Biochemist: An arginine stands out at this site, opening a helix and followed directly by two acidic residues. It belongs to our target, an HTH luxR-type domain-containing protein from the Terrabacteria group.

The target sequence is: MLLAALESNSAQARRPPPEPLSPQEQRVMRLLVAGRSNAEIAGELVVSPNTVKTHVKNIYRKLAVATRDELRTAVRELNLR

The starting antibody Fv is: VH: QVQLQQSDAELVKPGASVKISCKASGYTFRRKSMHWVKQKPEQGLEWIGYIFLRSGIAKYNEKFKGKATLTADKSSSTAYMQLNSLTSEDSAVYFCKMGAYLYWGQGTTLTVSS VL: DIVMTQSQKFMSTSLGNRVSVTCKASQNVDDDFAWFQQKPGQSPKTLIYSSDTRASGVPDRFTGSGSGTDFTLTINNVQSEDLAEYFCQQLNRSPRTFGGGTKLEIK

Modelled complex:
Amino acid sequence: MLLAALESNSAQARRPPPEPLSPQEQRVMRLLVAGRSNAEIAGELVVSPNTVKTHVKNIYRKLAVATRDELRTAVRELNLR
Amino acid sequence: QVQLQQSDAELVKPGASVKISCKASGYTFRRKSMHWVKQKPEQGLEWIGYIFLRSGIAKYNEKFKGKATLTADKSSSTAYMQLNSLTSEDSAVYFCKMGAYLYWGQGTTLTVSS
Amino acid sequence: DIVMTQSQKFMSTSLGNRVSVTCKASQNVDDDFAWFQQKPGQSPKTLIYSSDTRASGVPDRFTGSGSGTDFTLTINNVQSEDLAEYFCQQLNRSPRTFGGGTKLEIK
Repeated sequence: MLLAALESNSAQARRPPPEPLSPQEQRVMRLLVAGRSNAEIAGELVVSPNTVKTHVKNIYRKLAVATRDELRTAVRELNLR
Repeated sequence: QVQLQQSDAELVKPGASVKISCKASGYTFRRKSMHWVKQKPEQGLEWIGYIFLRSGIAKYNEKFKGKATLTADKSSSTAYMQLNSLTSEDSAVYFCKMGAYLYWGQGTTLTVSS
Repeated sequence: DIVMTQSQKFMSTSLGNRVSVTCKASQNVDDDFAWFQQKPGQSPKTLIYSSDTRASGVPDRFTGSGSGTDFTLTINNVQSEDLAEYFCQQLNRSPRTFGGGTKLEIK
């Protein structure tokens, strides 16, 4: 039991830590959850639509979701902010 | 690469329940979702739902609420779909799919026959 | 529910040609959209996700385009192994609906 617990902790220590959202990614995430389209986010943040798409992909990777629907569900059910 | 191995084909009687498994290998299971899809030849593809593998939180297509129950066992990297109160309309091939986009299991054929 | 419409159920072409498979969503789905290929007797394979991003191992003769409601899968230089059915799917909101499929035949 003790040896297995130490090995489990060692295995977790080798795992890369979760990447936090950058300040800009947090802004994009909040607008995604609020229901803004990519074009609306681009206009609001004064960036290109491709820049928004890149941020969206990074948010999805960091939160382990793949779509807006998954993101909205994850934020609502996992209480992510 | 990641492989999804599903349990073998099932032949069952109406009214029974079945539990289909989907084991992931070659990747860390925890931070992904597992999706389930139904395919009938003339009715195409239907999304059943998904489960967040870390939290166990599931979301369902309303059509399949009460029919399908999604669970996961993180220690074995295995997701499960239980189908209840089977009828001939449940006869189909069922696929698991890692994440929204990436990897598909080989499919599990379910035949419900009286 | 968001209806995904693939207006052509069957398409026929010759080796080396370019073909375009279209899919229309009944509502805006942004880029939460994917294309799948299913060869006879096989499970589906992801070709394109996020509307225009090729999955690992997919040849660059497959390209995805579009955003919002109108999406196109373009296959350049069609090969014999492209004999398959092609499905679109929106993943913007539940339920994650699929198009009805387009069967590509090669003369």

Structural biologist: That is Arg68, followed by Asp69 and Glu70. Numbering runs sequentially along each chain, not by an antibody scheme. Antibody residues carry VH or VL, and the rest are the target's. Every structure and binding effect here comes from computation, not experiment. The starting Fv is our baseline until a mutant improves on it.

Biochemist: What happens with VL serine 94 to alanine, in CDR-L3?

Structural biologist: Predicted binding is about the same. The serine only grazes Asp69, so its hydroxyl probably contributes little. The alanine hydrogen-bonds to Asp69 through its backbone, while VL Asp31 loses a hydrogen bond to Asn38.

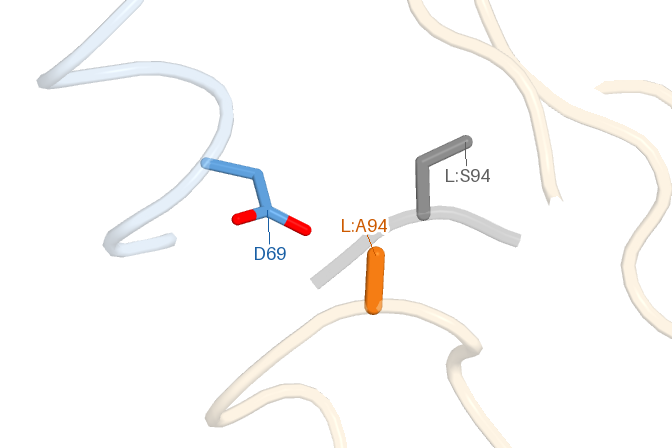
VL serine 94 to alanine beside Asp69, with the old side chain gray, the new one orange and target residues blue. Each close-up shows one of several predicted models, with close polar atoms joined by dashes; the text follows the consensus of the predictions, so the two can differ.

Biochemist: And VH serine 33 to glutamine, in CDR-H1?

Structural biologist: It is predicted to bind about as tightly. The serine hydrogen-bonds to Glu70, whereas the longer glutamine rests against it, and the pose shifts. New hydrogen bonds to Arg15 and Glu77 may offset lost packing on Glu70 and Val65 elsewhere.

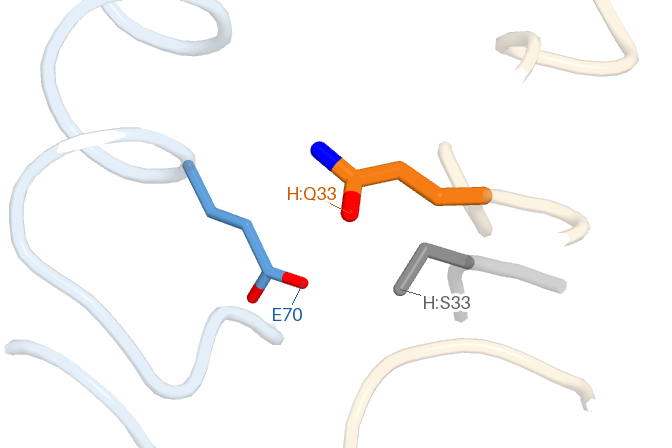
VH serine 33 to glutamine, with Glu70.

Biochemist: What about VH phenylalanine 52 to leucine together with VH lysine 59 to valine, both in CDR-H2?

Structural biologist: This mutant is predicted to bind more weakly. In the baseline, the phenylalanine covers nonpolar Val65 and Ala74, and the lysine forms a salt bridge with Asp69 and lies against Thr73. Losing the ring or the charge could hurt, but the mutant has no reliable pose, and neither replacement can be singled out.

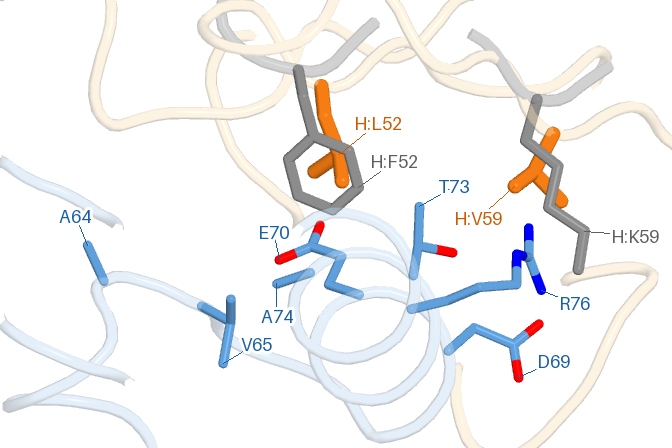
VH phenylalanine 52 to leucine and lysine 59 to valine, with Val65, Asp69, Thr73 and Ala74.

Biochemist: How does VL aspartate 32 to tyrosine fare, in CDR-L1?

Structural biologist: The prediction is that it binds more weakly. The aspartate hydrogen-bonds to Tyr60 and pairs with the positive charge of Arg68. A bulky, neutral ring may suit that polar spot poorly, though the mutant's placement is too uncertain to tell.

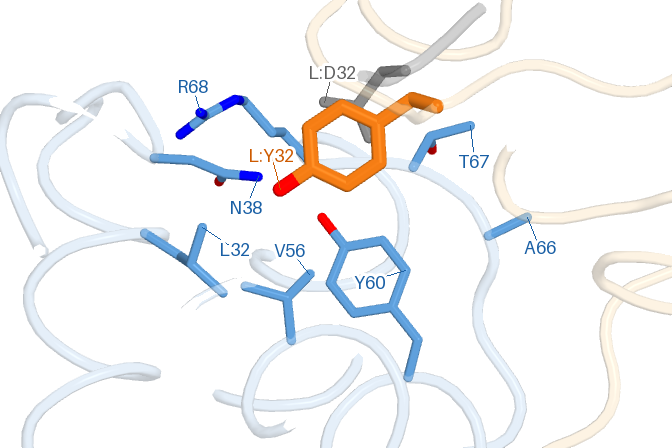
VL aspartate 32 to tyrosine, with Tyr60, Thr67 and Arg68.

Biochemist: And VL serine 51 to glutamine, in CDR-L2?

Structural biologist: Modelled binding hardly changes. Both side chains just brush Lys53, so the extra length finds no partner. VL Asp31 loses its hydrogen bond to Asn38 at no evident cost.

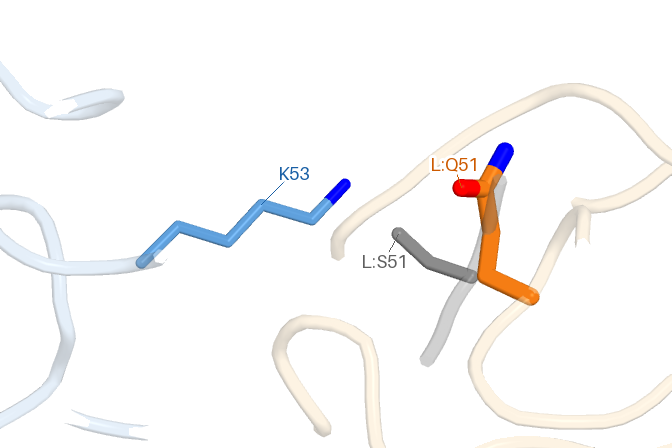
VL serine 51 to glutamine, near Lys53.

Biochemist: What does VH isoleucine 57 to leucine do, in CDR-H2?

Structural biologist: It leaves predicted binding essentially unchanged. The isoleucine leans on Glu77, while its differently branched isomer makes no lasting contact. That packing seems to be worth little.

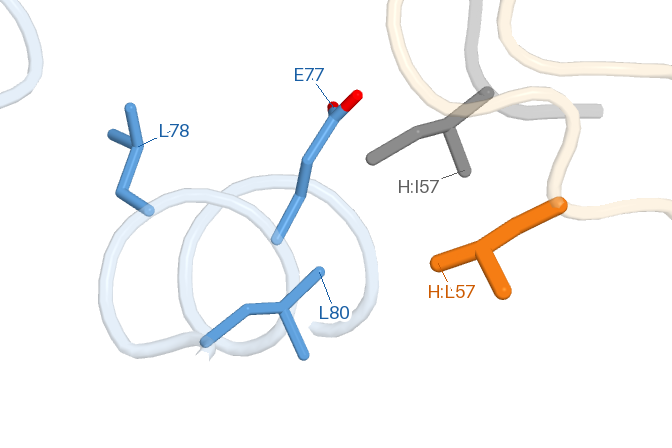
VH isoleucine 57 to leucine, with Glu77, Leu78 and Leu80.

Biochemist: What about VL aspartate 32 to alanine?

Structural biologist: The alanine mutant is predicted to bind more weakly. A methyl group cannot reproduce the bonds to Tyr60 and Arg68, and no dependable pose emerges. Since small and large neutral residues both lose ground, I infer that the carboxylate matters, rather than size alone.

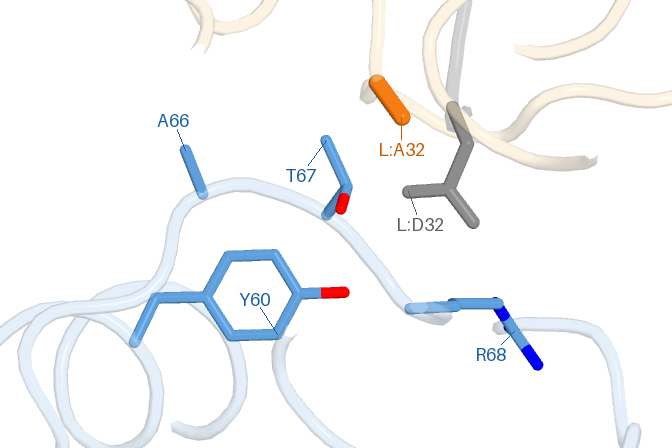
VL aspartate 32 to alanine, with Tyr60, Thr67 and Arg68.

Biochemist: And VL asparagine 28 to aspartate, in the same loop?

Structural biologist: Predicted binding stays level. The asparagine only skims Ser37, and the aspartate has no stable partner for its charge. Elsewhere, VH Ser55 gains a hydrogen bond to Glu77 and VL Asp32 stops packing against Arg68.

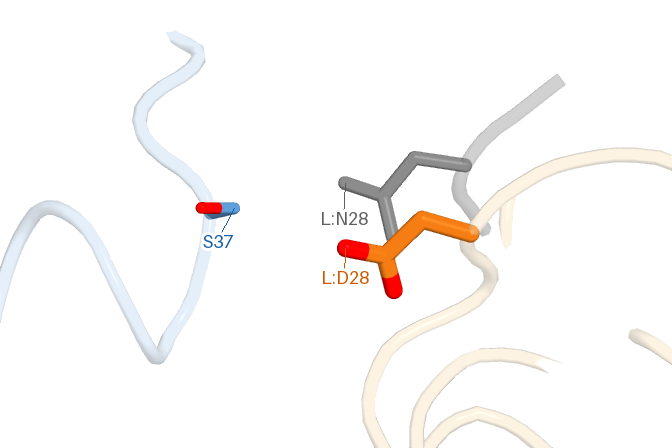
VL asparagine 28 to aspartate, near Ser37.

Biochemist: What comes of VH phenylalanine 52 to tyrosine?

Structural biologist: It is expected to bind much like the baseline. The pose shifts, and the ring, now carrying a hydroxyl, lies on Thr73 instead of Val65 and Ala74. This patch apparently accepts either aromatic residue.

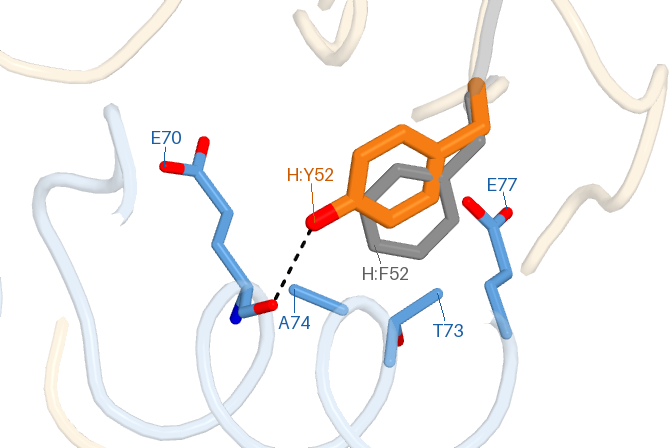
VH phenylalanine 52 to tyrosine, with the old binder laid onto the new pose beside Glu70, Thr73 and Ala74.

Biochemist: How about VH histidine 35 to asparagine, in CDR-H1?

Structural biologist: This one is predicted to bind more tightly and becomes the baseline. The histidine hydrogen-bonds to Glu70, while the smaller asparagine makes no persistent target contact. VH Tyr50 gains a hydrogen bond to Asp69, but VH Phe52 leaves Val65 and VL Asp32 loses its salt bridge to Arg68. Perhaps the smaller residue lets its neighbours settle better, though the contacts don't clearly explain the gain.

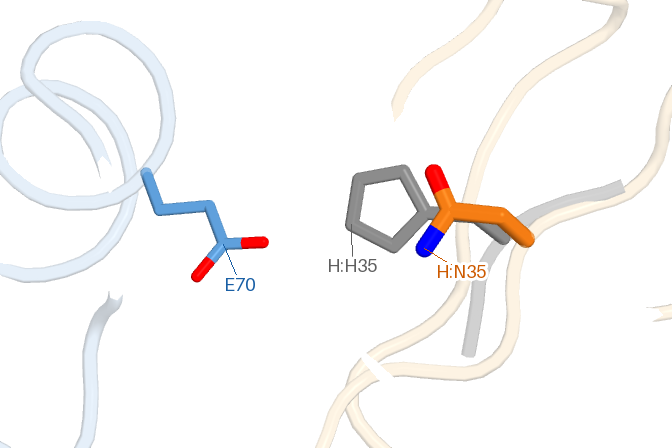
VH histidine 35 to asparagine, with Glu70.

Biochemist: On that background, what about VL asparagine 92 to aspartate, in CDR-L3?

Structural biologist: The mutant is predicted to bind more tightly, so it is carried forward. The asparagine uses its backbone to hydrogen-bond with Arg72 and the backbone of Asp69. The aspartate keeps the Asp69 link, drops the one to Arg72, and packs against Arg68 in a salt bridge. Adding charge at nearly constant size plausibly explains the gain, although the pose also shifts and VH Phe52 returns to Val65.

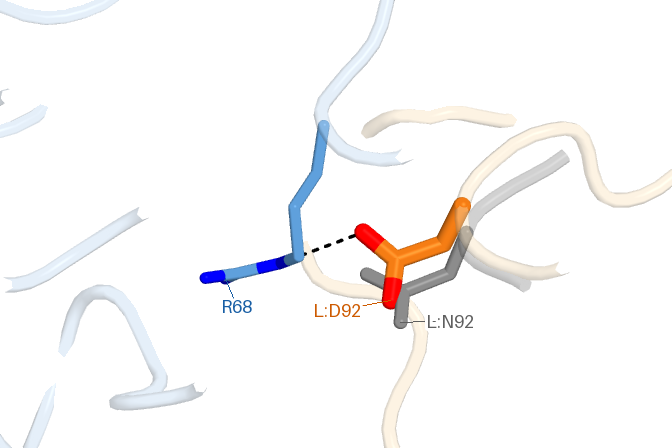
VL asparagine 92 to aspartate, with Arg68.

Biochemist: And VL aspartate 32 to glutamate along with VL leucine 91 to serine?

Structural biologist: Together they are predicted to bind more tightly, and both join the baseline. By now the aspartate only contacts Thr67 and the backbone of Arg68. Glutamate, one carbon longer, keeps those contacts and restores the Tyr60 hydrogen bond and Arg68 salt bridge. The serine packs on Thr67 as the leucine does, but its backbone bonds to the backbone of Asp69 instead of to Thr67. VL Asp92 also regains Arg72. Longer reach and less crowding may both help, but the credit cannot be divided.

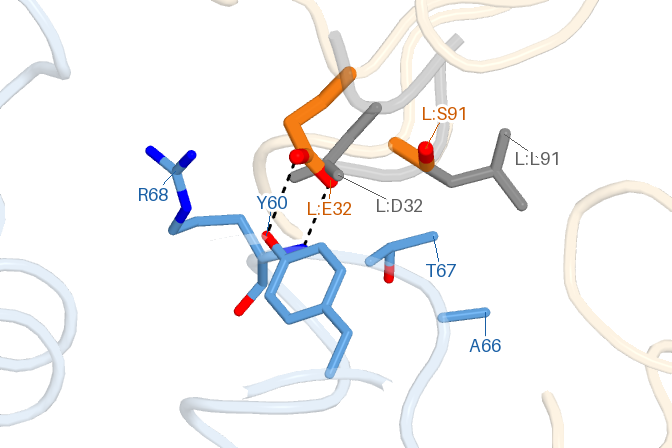
VL aspartate 32 to glutamate and leucine 91 to serine, with Tyr60, Thr67 and Arg68.

Biochemist: What does VH alanine 100 to arginine do, in CDR-H3?

Structural biologist: It is predicted to bind more tightly, and this replacement is kept too. The alanine scarcely reaches Ala66, Thr67 and Glu70, whereas the long arginine hydrogen-bonds to the backbone of Ala66. Its guanidinium is a good donor for a loop carbonyl, which may explain the benefit. VH Arg31 also gains a bond to the backbone of Arg61, while VL Asp31 loses a salt bridge with Lys53.

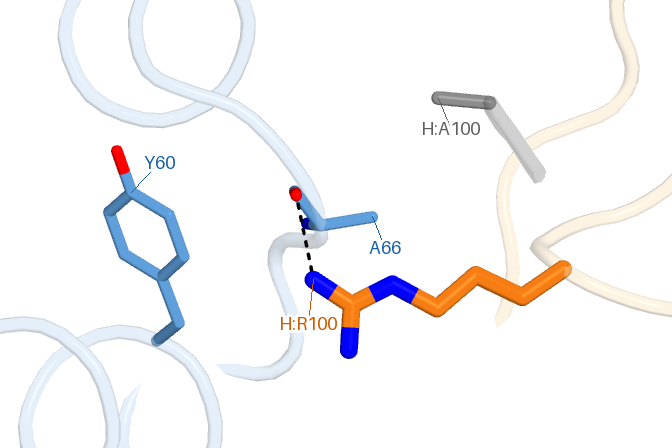
VH alanine 100 to arginine, with the old binder laid onto the new pose beside Tyr60 and Ala66.

Biochemist: And VH serine 55 to tyrosine, in CDR-H2?

Structural biologist: That mutant is predicted to bind far more weakly. The serine has no regular contact, while the tyrosine reaches Leu78 and hydrogen-bonds to the backbone of Leu63. But the pose shifts, breaking the VL Glu32 salt bridge with Arg68 and the bonds from VH Tyr50 and VH Arg31 to the backbones of Asp69 and Arg61. Accommodating the ring seems to cost more than its contacts repay.

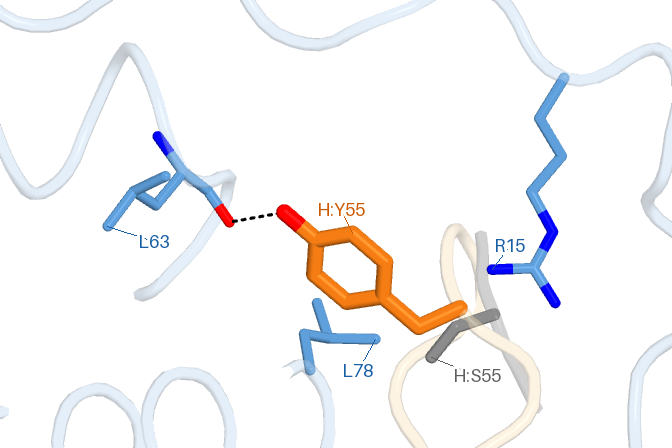
VH serine 55 to tyrosine, with the old binder laid onto the new pose beside Arg15, Leu63 and Leu78.

Biochemist: What about VH threonine 28 to proline, in CDR-H1?

Structural biologist: There is no appreciable change in predicted binding. Neither residue holds on to the target. VH Arg31 loses its bond to Arg61, suggesting that link is dispensable, and VH Lys59 moves away from the like-charged Arg76.

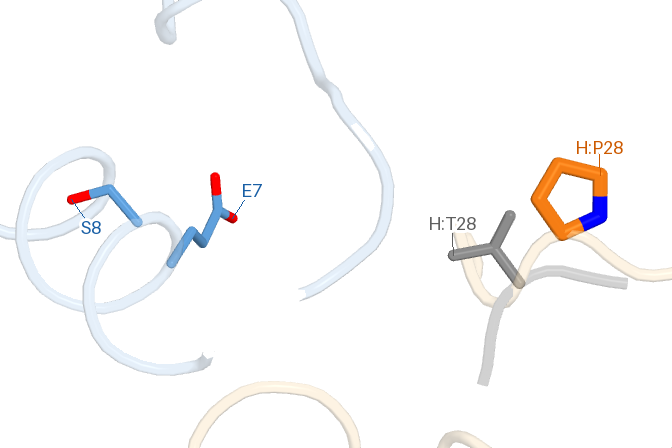
VH threonine 28 to proline, with Glu7 and Ser8.

Biochemist: Which design comes out best overall?

Structural biologist: The baseline carrying VH Asn35 and Arg100 with VL Glu32, Ser91 and Asp92. It is predicted to bind far more tightly than the start, with a confidently modelled interface.

Its sequence is: VH: QVQLQQSDAELVKPGASVKISCKASGYTFRRKSMNWVKQKPEQGLEWIGYIFLRSGIAKYNEKFKGKATLTADKSSSTAYMQLNSLTSEDSAVYFCKMGRYLYWGQGTTLTVSS VL: DIVMTQSQKFMSTSLGNRVSVTCKASQNVDDEFAWFQQKPGQSPKTLIYSSDTRASGVPDRFTGSGSGTDFTLTINNVQSEDLAEYFCQQSDRSPRTFGGGTKLEIK

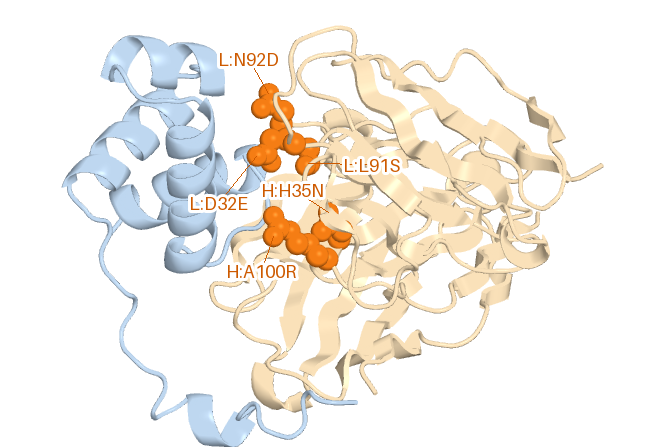
The whole final complex, with the target pale blue, the binder pale orange and the side chains that differ from the start as orange spheres.

Biochemist: So what does this target want from a binder?

Structural biologist: The predictions favor complementing the stretch from Ala66 to Glu70. Acidic side chains at VL 30, 32 and 92 surround Arg68, with VL Glu32 also reaching Tyr60. Basic VL Arg96 pairs with Asp69 and Glu70, supported by hydrogen bonds from VH Tyr50 and VH Ser33, although those three positions are largely unexplored. A long donor at VH 100 suits the Ala66 backbone, and an aromatic ring at VH 52 covers the patch around Thr73 and Ala74. Asparagine is preferred to histidine at VH 35, and a small serine fits VL 91, at least alongside VL Glu32.

They argue against neutral replacements at VL 32, against giving up the VH 52 ring and VH 59 lysine together, and against a bulky ring at VH 55, where new contacts at the edge come at the expense of central ones.